Side-chain replacements in a minibinder against a Campylobacterales ASCH domain-containing protein

The binding site on this ASCH domain-containing protein from Campylobacterales is a broad hydrophobic surface bordered by lysines, arginines and glutamates. A binder has to cover the nonpolar part while leaving the charged groups either paired or in contact with water. The starting design is a 67-residue minibinder that lays two helices across the site.

Target sequence: MFGKMKDKALTAGAKMAVNSKIKGYGEMLKLNLDSKNRCIEIEVMLDGEKETLEVTVERYELSEEDGKNFLKLHGIKTSRAWIDVVTASYLEGRAFEIPAEYVKMLKIVI

Starting binder sequence: QDNRSGLPGRARRVMRALIRTFEVLAEFLLVADNGDDPGEAARLIARAVPLVVAEQEKEEAEEAENN

Predicted structure:
């Protein structure tokens, strides 16, 4: 039970934060975070697009190297073939460094 | 010059939106990885959301000021 409540709280907060950060690019319509299975589902409506974009991540990983935190995404699929090509080039299997300003915000919250 | 080619601008906008999305999600997923306490996770999220919103408003104000 507690795992599901954690995921609901994460989803609500994350969706609001994402919508703030992507203002001017689009709007996140749906977010499903599953911390147990470590998978993500999102639906966004991007400015200038005619249909929503669905993105799924089959598995994510969090890691630490040299005191830095990284996110890796695996099995990224989208509802648009040309976006699949772009995400395969830039997102799949790459270690995203979690930005220092976000890490600083987390350290403020105790 | 950067706006005469086919998809580069559209692909760049999509990628920036997705990169921003996953950068934000990484922050929240890191919070989740630090424990299974839903009360602590909820408190961290509640404090983080206003900070993210405030930073976005600051960026918008800077953009408007520079235009």
């Amino acid at each position: 039970m507690f795992g599901k409540m954690k995921d609901k709280a994460l989803t609500a907060g994350a969706k609001m934060a994402v919508n703030s950060k992507i203002k001017g690019y689009g709007e996140m319509l749906k977010l499903n975070l599953d911390s147990k299975n470590r998978c993500i589902e999102i639906e966004v409506m991007l400015d200038g697009e005619k249909e929503t974009l669905e993105v799924t991540v089959e598995r994510y990983e969090l890691s630490e190297e040299d005191g830095k935190n990284f996110l890796k995404l695996h099995g990224i699929k989208t509802s648009r073939a040309w976006i699949d090509v772009v995400t395969a080039s830039y997102l799949e299997g790459r270690a995203f460094e979690i930005p220092a300003e976000y890490v600083k915000m987390l350290k403020i919250v105790i | 010059q950067d706006n005469r080619s086919g998809l580069p601008g559209r692909a760049r906008r999509v990628m920036r939106a997705l990169i921003r999305t996953f950068e934000v999600l990484a922050e929240f997923l890191l919070v989740a990885d630090n424990g299974d306490d839903p009360g602590e996770a909820a408190r961290l999220i509640a404090r983080a959301v206003p900070l993210v919103v405030a930073e976005q408003e600051k960026e918008e104000a800077e953009e408007a000021e520079n235009n």

All structures and effects on binding are computational predictions, not measurements. Each mutant is made from the working design, meaning the best sequence so far, and is compared with it. Replacements always refer to the binder.

1. I19F/L25V alters helix 1, where Ile19 grazes target Leu91 and Phe96, and Leu25 rests against target Val18 and Leu31. The mutant scores level with the starting design, which is retained. Phe19 now meets target Phe96, and Val25 shifts to target Leu33. One set of nonpolar contacts appears to substitute for another.

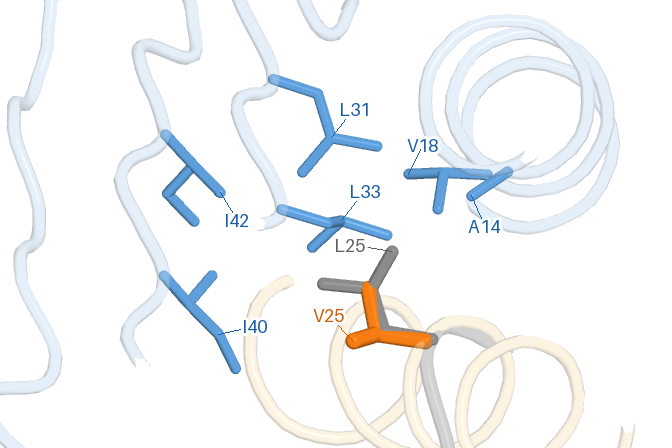
L25V is shown near target Val18, Leu31 and Leu33, with the old side chain gray, the new one orange and target residues blue. Each close-up shows one of several predicted models, with close polar atoms joined by dashes; a bond that most other predictions lack is treated as absent in the text.

2. E27I/A48I changes both helices. Glu27 lies against target Tyr102, while Ala48 has no stable contact. Predicted affinity increases greatly, and the mutant becomes the working design. Ile27 keeps the tyrosine contact, and Ile48 reaches target Tyr102 and Met105. Removing a carboxylate from this nonpolar patch and filling the space beside it probably suits the site, although the two contributions cannot be separated.

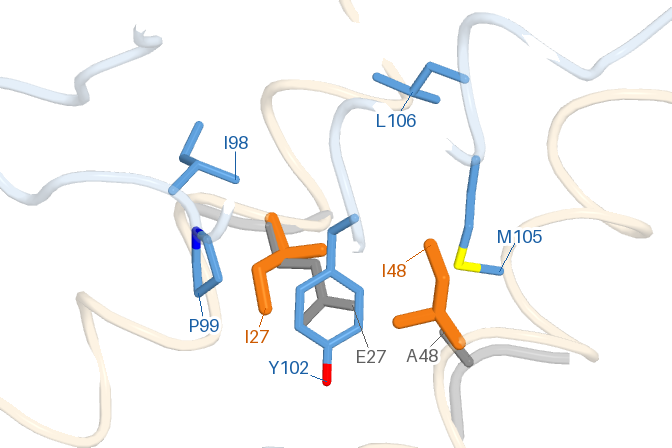
E27I/A48I is shown with target Pro99, Tyr102 and Met105.

3. R4L/G35V replaces two loop residues. Arg4 has no lasting partner, and Gly35 forms a backbone hydrogen bond to target Lys6. This mutant scores above the working design, and both replacements are carried forward. Leu4 settles against target Tyr90, Val35 preserves the hydrogen bond, and binder Asp2 gains a salt bridge to target Arg94. Better anchoring of the N-terminal loop is a plausible cause, though valine may also help by stiffening the turn between the helices.

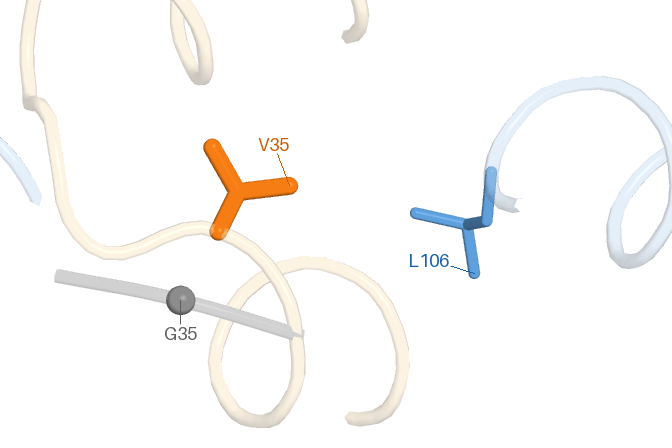
G35V is shown with target Leu106.

4. In A32G/Q56E, the original alanine touches target Phe2 and Leu10 and bonds through its backbone to Lys6, while the glutamine lies along target Lys21. Predicted affinity is essentially unchanged, and neither replacement is kept. Gly32 retains only the hydrogen bond, and Glu56 adds a salt bridge to Lys21. The ion pair may offset the lost packing, or both effects may be small.

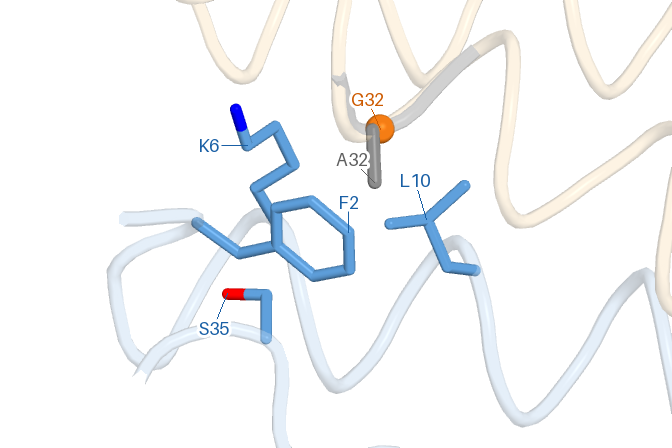
A32G is shown among target Phe2, Lys6 and Leu10.

5. E23V/F28W affects Glu23, which contacts target Phe96, and Phe28, which covers Leu10, Gly13, Ala14 and Ala17 on a target helix. The mutant is predicted to bind worse and is set aside. Val23 moves to target Pro99 and Tyr102, while Trp28 covers the same helix and hydrogen-bonds to the Leu10 backbone. Elsewhere, binder Asp2 and Ile19 lose target Arg94, and binder Phe22 loses Phe96. Either replacement could shift helix 1 enough to outweigh the new bond.

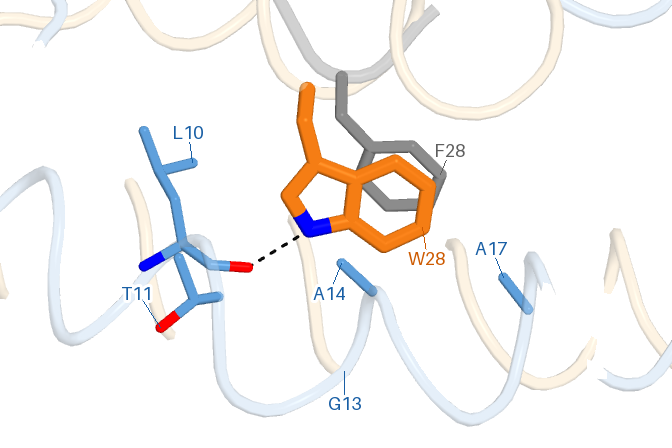
F28W is shown against target Leu10, Gly13, Ala14 and Ala17.

6. E40L/V52I lies in helix 2. Glu40 only brushes target Val109, whereas Val52 sits among target Ala17, Lys21 and Tyr102. The pair is predicted to bind better and enters the working design. Both new residues keep the same neighbours, and binder Asn34 and Pro38 gain contacts as Val31 and Leu44 lose others. These exchanges offer no clear explanation, though fuller packing at position 52 or removal of the charge at 40 may contribute.

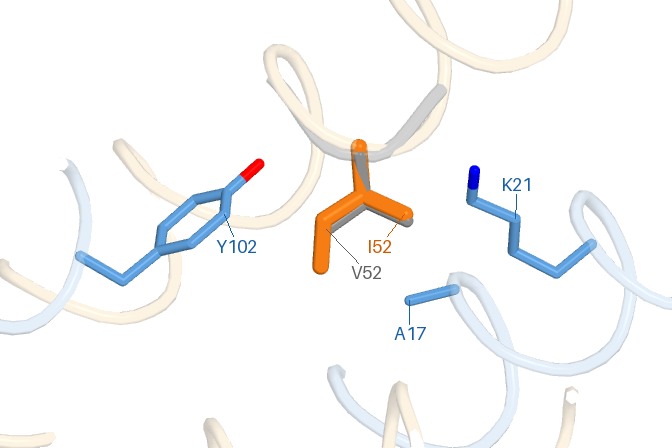
V52I is shown among target Ala17, Lys21 and Tyr102.

7. R16Y/L51M replaces an arginine resting on target Tyr25 and a leucine touching target Tyr102 and Met105. It scores about the same as the working design and is not adopted. Tyr16 and Met51 keep those partners, and the methionine also reaches target Glu101. Binder Ala17 and Arg20 lose Tyr25, however, so packing seems to be redistributed without net benefit.

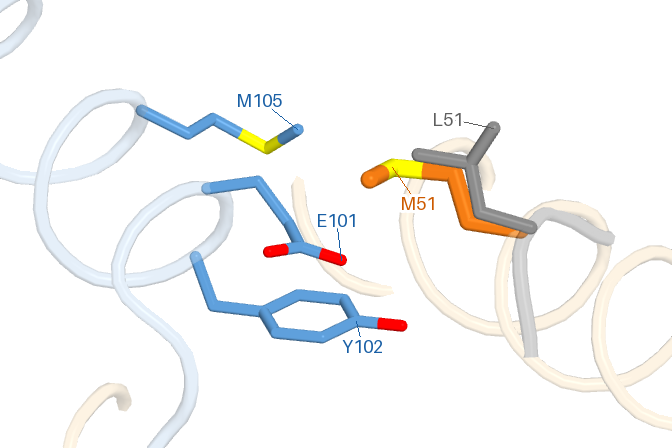
L51M is shown beside target Glu101, Tyr102 and Met105.

8. T21V/Q56W changes Thr21, which touches target Val18, and Gln56, which touches target Lys21. Predicted affinity decreases, so the working design stands. Val21 adds target Ile22, and Trp56 spreads over target Ser20, Lys21 and Lys23, with a hydrogen bond to the serine backbone. Binder Glu60 loses its salt bridge to Lys23. The bulky indole may be poorly suited to this polar edge, but a cost from removing the threonine hydroxyl is also possible.

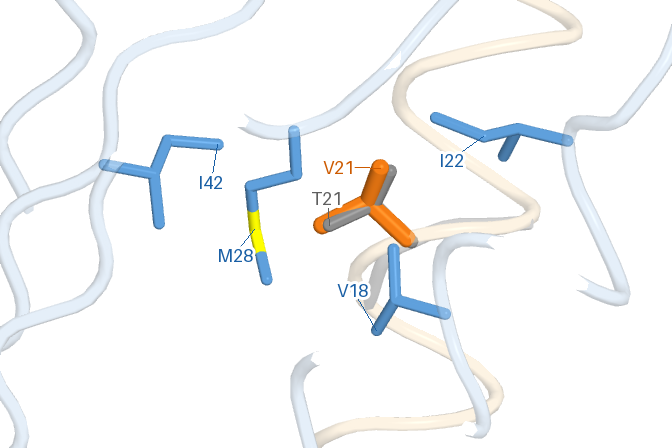
T21V is shown with target Val18, Ile22, Met28 and Ile42.

9. A11G/F28M involves Ala11, at the fringe of target Trp82, and Phe28, which spans the target helix from Leu10 to Ala17. No clear change in predicted affinity follows, and the mutant is dropped. Gly11 remains peripheral, while Met28 keeps only target Ala14. The contacts do not readily explain this tolerance, although small adjustments at binder Leu25 and Val49 may compensate.

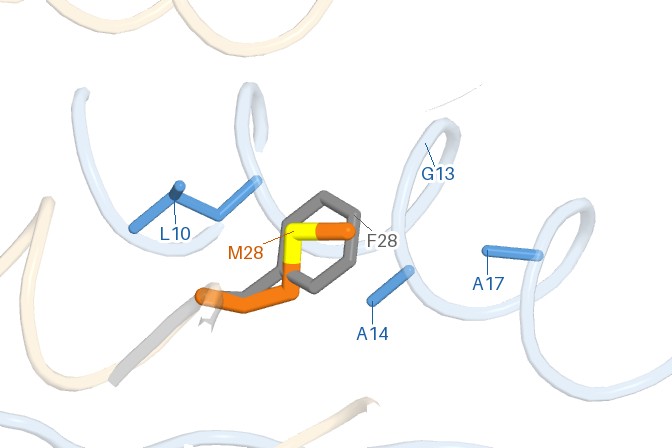
F28M is shown with target Leu10, Gly13, Ala14 and Ala17.

10. A11W/V24I enlarges Ala11, which scarcely reaches target Trp82, and Val24, which fits against target Ala17, Val18 and Lys21. The mutant scores below the working design and is not kept. Ile24 has the same partners as valine. Trp11 contacts target Trp82, Val86 and Tyr90, but binder Leu4 and Leu7 lose their hold on that patch. The indole may displace the binder's own loop, and crowding at position 24 cannot be excluded.

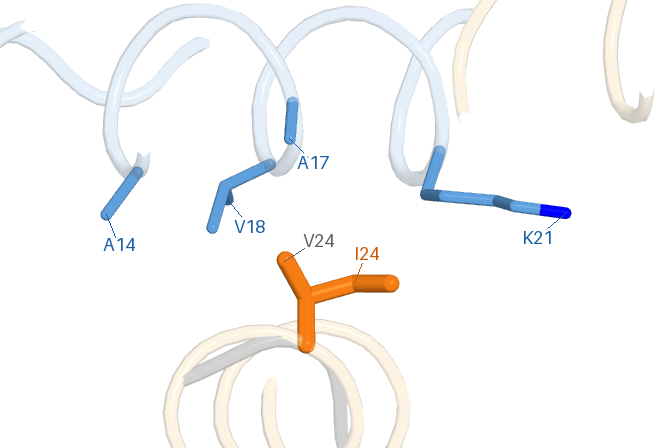
V24I is shown against target Ala17, Val18 and Lys21.

11. R10H/I52R changes Arg10, which forms a salt bridge with target Glu49 and lies on Trp82 near Arg80, and Ile52, which contacts target Ala17, Lys21 and Tyr102. Predicted affinity decreases sharply, and both replacements are rejected. His10 still touches Trp82 but offers Glu49 a hydrogen bond in place of the ion pair. Arg52 brings positive charge close to Lys21 in a largely nonpolar setting. Lost attraction and added repulsion probably combine.

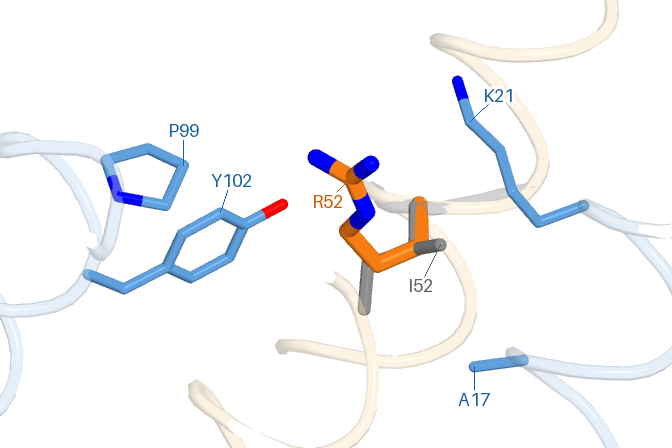
I52R is shown among target Ala17, Lys21 and Tyr102.

12. V24Y/L30V alters Val24, set against target Ala17, Val18 and Lys21, and Leu30, which reaches target Asn69, Ile98 and Leu106. This mutant is predicted to bind worse and is discarded. Tyr24 retains only Lys21, while Val30 keeps Leu106 and trades its other partners for target Leu62. Binder Phe22 and Glu23 also lose target Phe96. The ring may be too large for its space, and the valine too short to replace leucine.

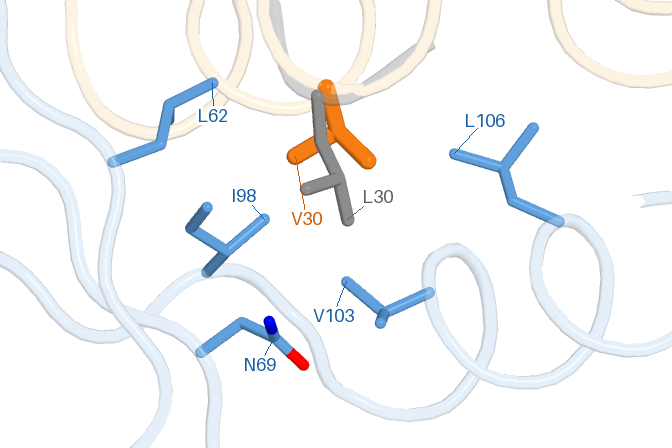
L30V is shown with target Leu62, Asn69, Ile98 and Leu106.

13. R10F/E55I removes two charges. Arg10 pairs with target Glu49 near Arg80, and Glu55 hydrogen-bonds to target Tyr102 near Glu101. The result scores below the working design, which stays in place. Phe10 lies against target Leu46, Glu49 and Trp82, and Ile55 makes only glancing contact. The lost polar interactions apparently matter more than relief from nearby like charges, consistent with the loss of Arg10 in mutant 11.

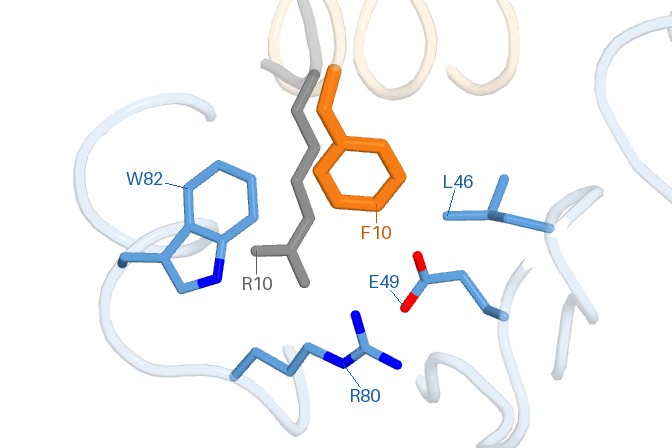
R10F is shown with target Leu46, Glu49, Arg80 and Trp82.

14. D33K/E60A replaces Asp33, which pairs with target Arg38 and touches Leu62, and Glu60, which pairs with target Lys23. Predicted affinity holds roughly steady, and the working design is unchanged. Lys33 still touches Leu62, Ala60 has no stable partner, and both salt bridges disappear. Competition from water may make these pairs worth little, which also suggests that losing the Glu60 bridge does not by itself explain mutant 8.

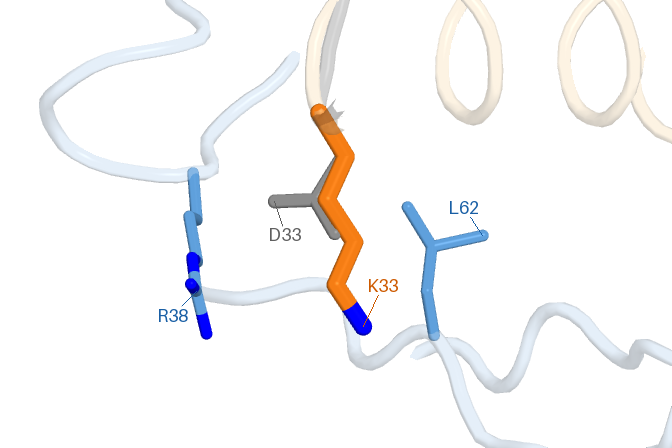
D33K is shown beside target Arg38 and Leu62.

15. L7V/L29I exchanges two leucines, Leu7 on target Val86 and Tyr90, and Leu29 among target Leu33, Ile40, Tyr60 and Leu71. The mutant scores on a par with the working design and is not retained. Val7 loses steady contact, whereas Ile29 keeps its partners and adds target Leu62. Extra packing on the target's strands may balance the loss at the loop.

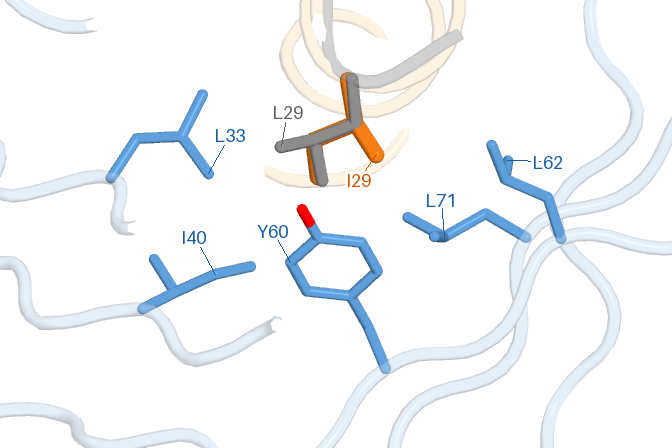
L29I is shown among target Leu33, Ile40, Tyr60, Leu62 and Leu71.

16. I19Q/R47L changes Ile19, now against target Leu91 and Arg94, and Arg47, which lies on target Met105. It is predicted to bind about equally well and is not carried forward. Gln19 only skims target Leu91 and Phe96, and Leu47 has no lasting contact. Together with mutant 1, this suggests that position 19 accepts varied side chains.

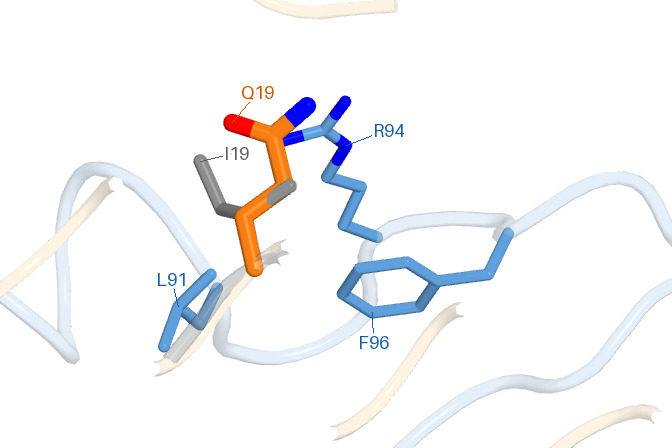
I19Q is shown near target Leu91, Arg94 and Phe96.

17. R13K/L40R alters two lightly engaged residues, Arg13 near target Tyr25 and Asp47, and Leu40 near target Val109. Predicted affinity stays about the same, and the working design is kept. Lys13 remains marginal, while Arg40 hydrogen-bonds to the backbone of target Leu106 and Ile108. These bonds may only repay the cost of ordering and desolvating a flexible side chain.

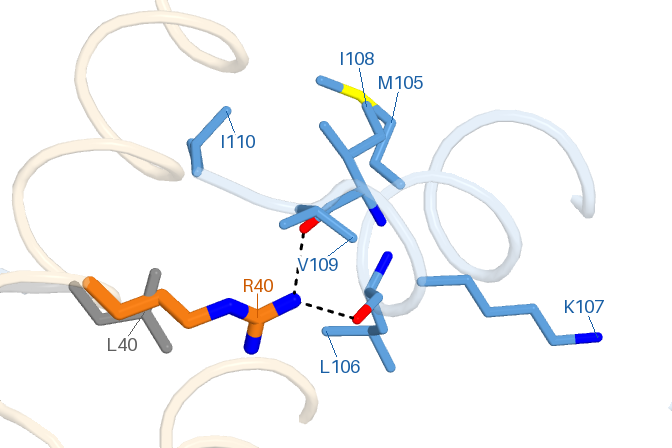
L40R is shown with target Leu106, Ile108 and Val109.

The best design overall is mutant 6, which carries R4L/E27I/G35V/E40L/A48I/V52I and is predicted to bind far better than the start, with a confidently modelled interface.

Final binder sequence: QDNLSGLPGRARRVMRALIRTFEVLAIFLLVADNVDDPGLAARLIARIVPLIVAEQEKEEAEEAENN

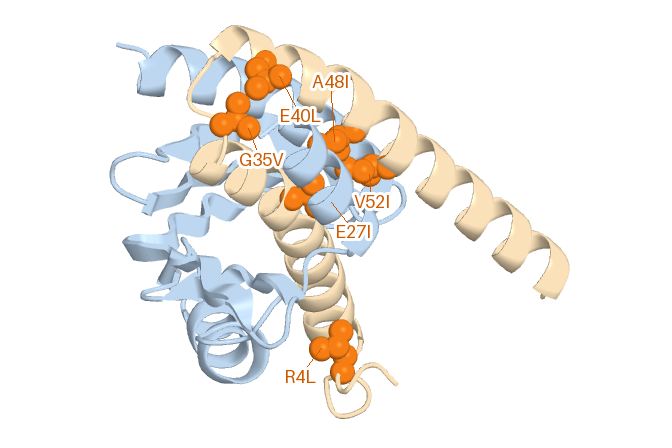
The final complex is shown with the target pale blue, the binder pale orange and the side chains that differ from the start as orange spheres.

The predictions favor a continuous nonpolar face across both binder helices, although paired replacements leave individual contributions uncertain. Binder Phe22, Leu25, Leu29 and Leu30 cover the target's strands, and Phe28 covers a target helix, with methionine tolerated in its place. The largest gain comes with isoleucines at 27 and 48, around target Tyr102 and Met105. Further gains accompany Leu4 on target Tyr90, paired with Val35, and Ile52 beside target Ala17, paired with Leu40. Among polar residues, the predictions favor keeping binder Arg10 opposite target Glu49 and binder Glu55 beside target Tyr102, whereas the salt bridges from binder positions 33 and 60 appear dispensable.

The predictions disfavor positive charge at binder position 52, side chains larger than valine at 24 and a shortened one at 30. Tryptophan at 11, 28 or 56 also appears only in lower-scoring mutants, despite making new contacts. This target seems best served by medium-sized aliphatic side chains that fill the available space without displacing their neighbours.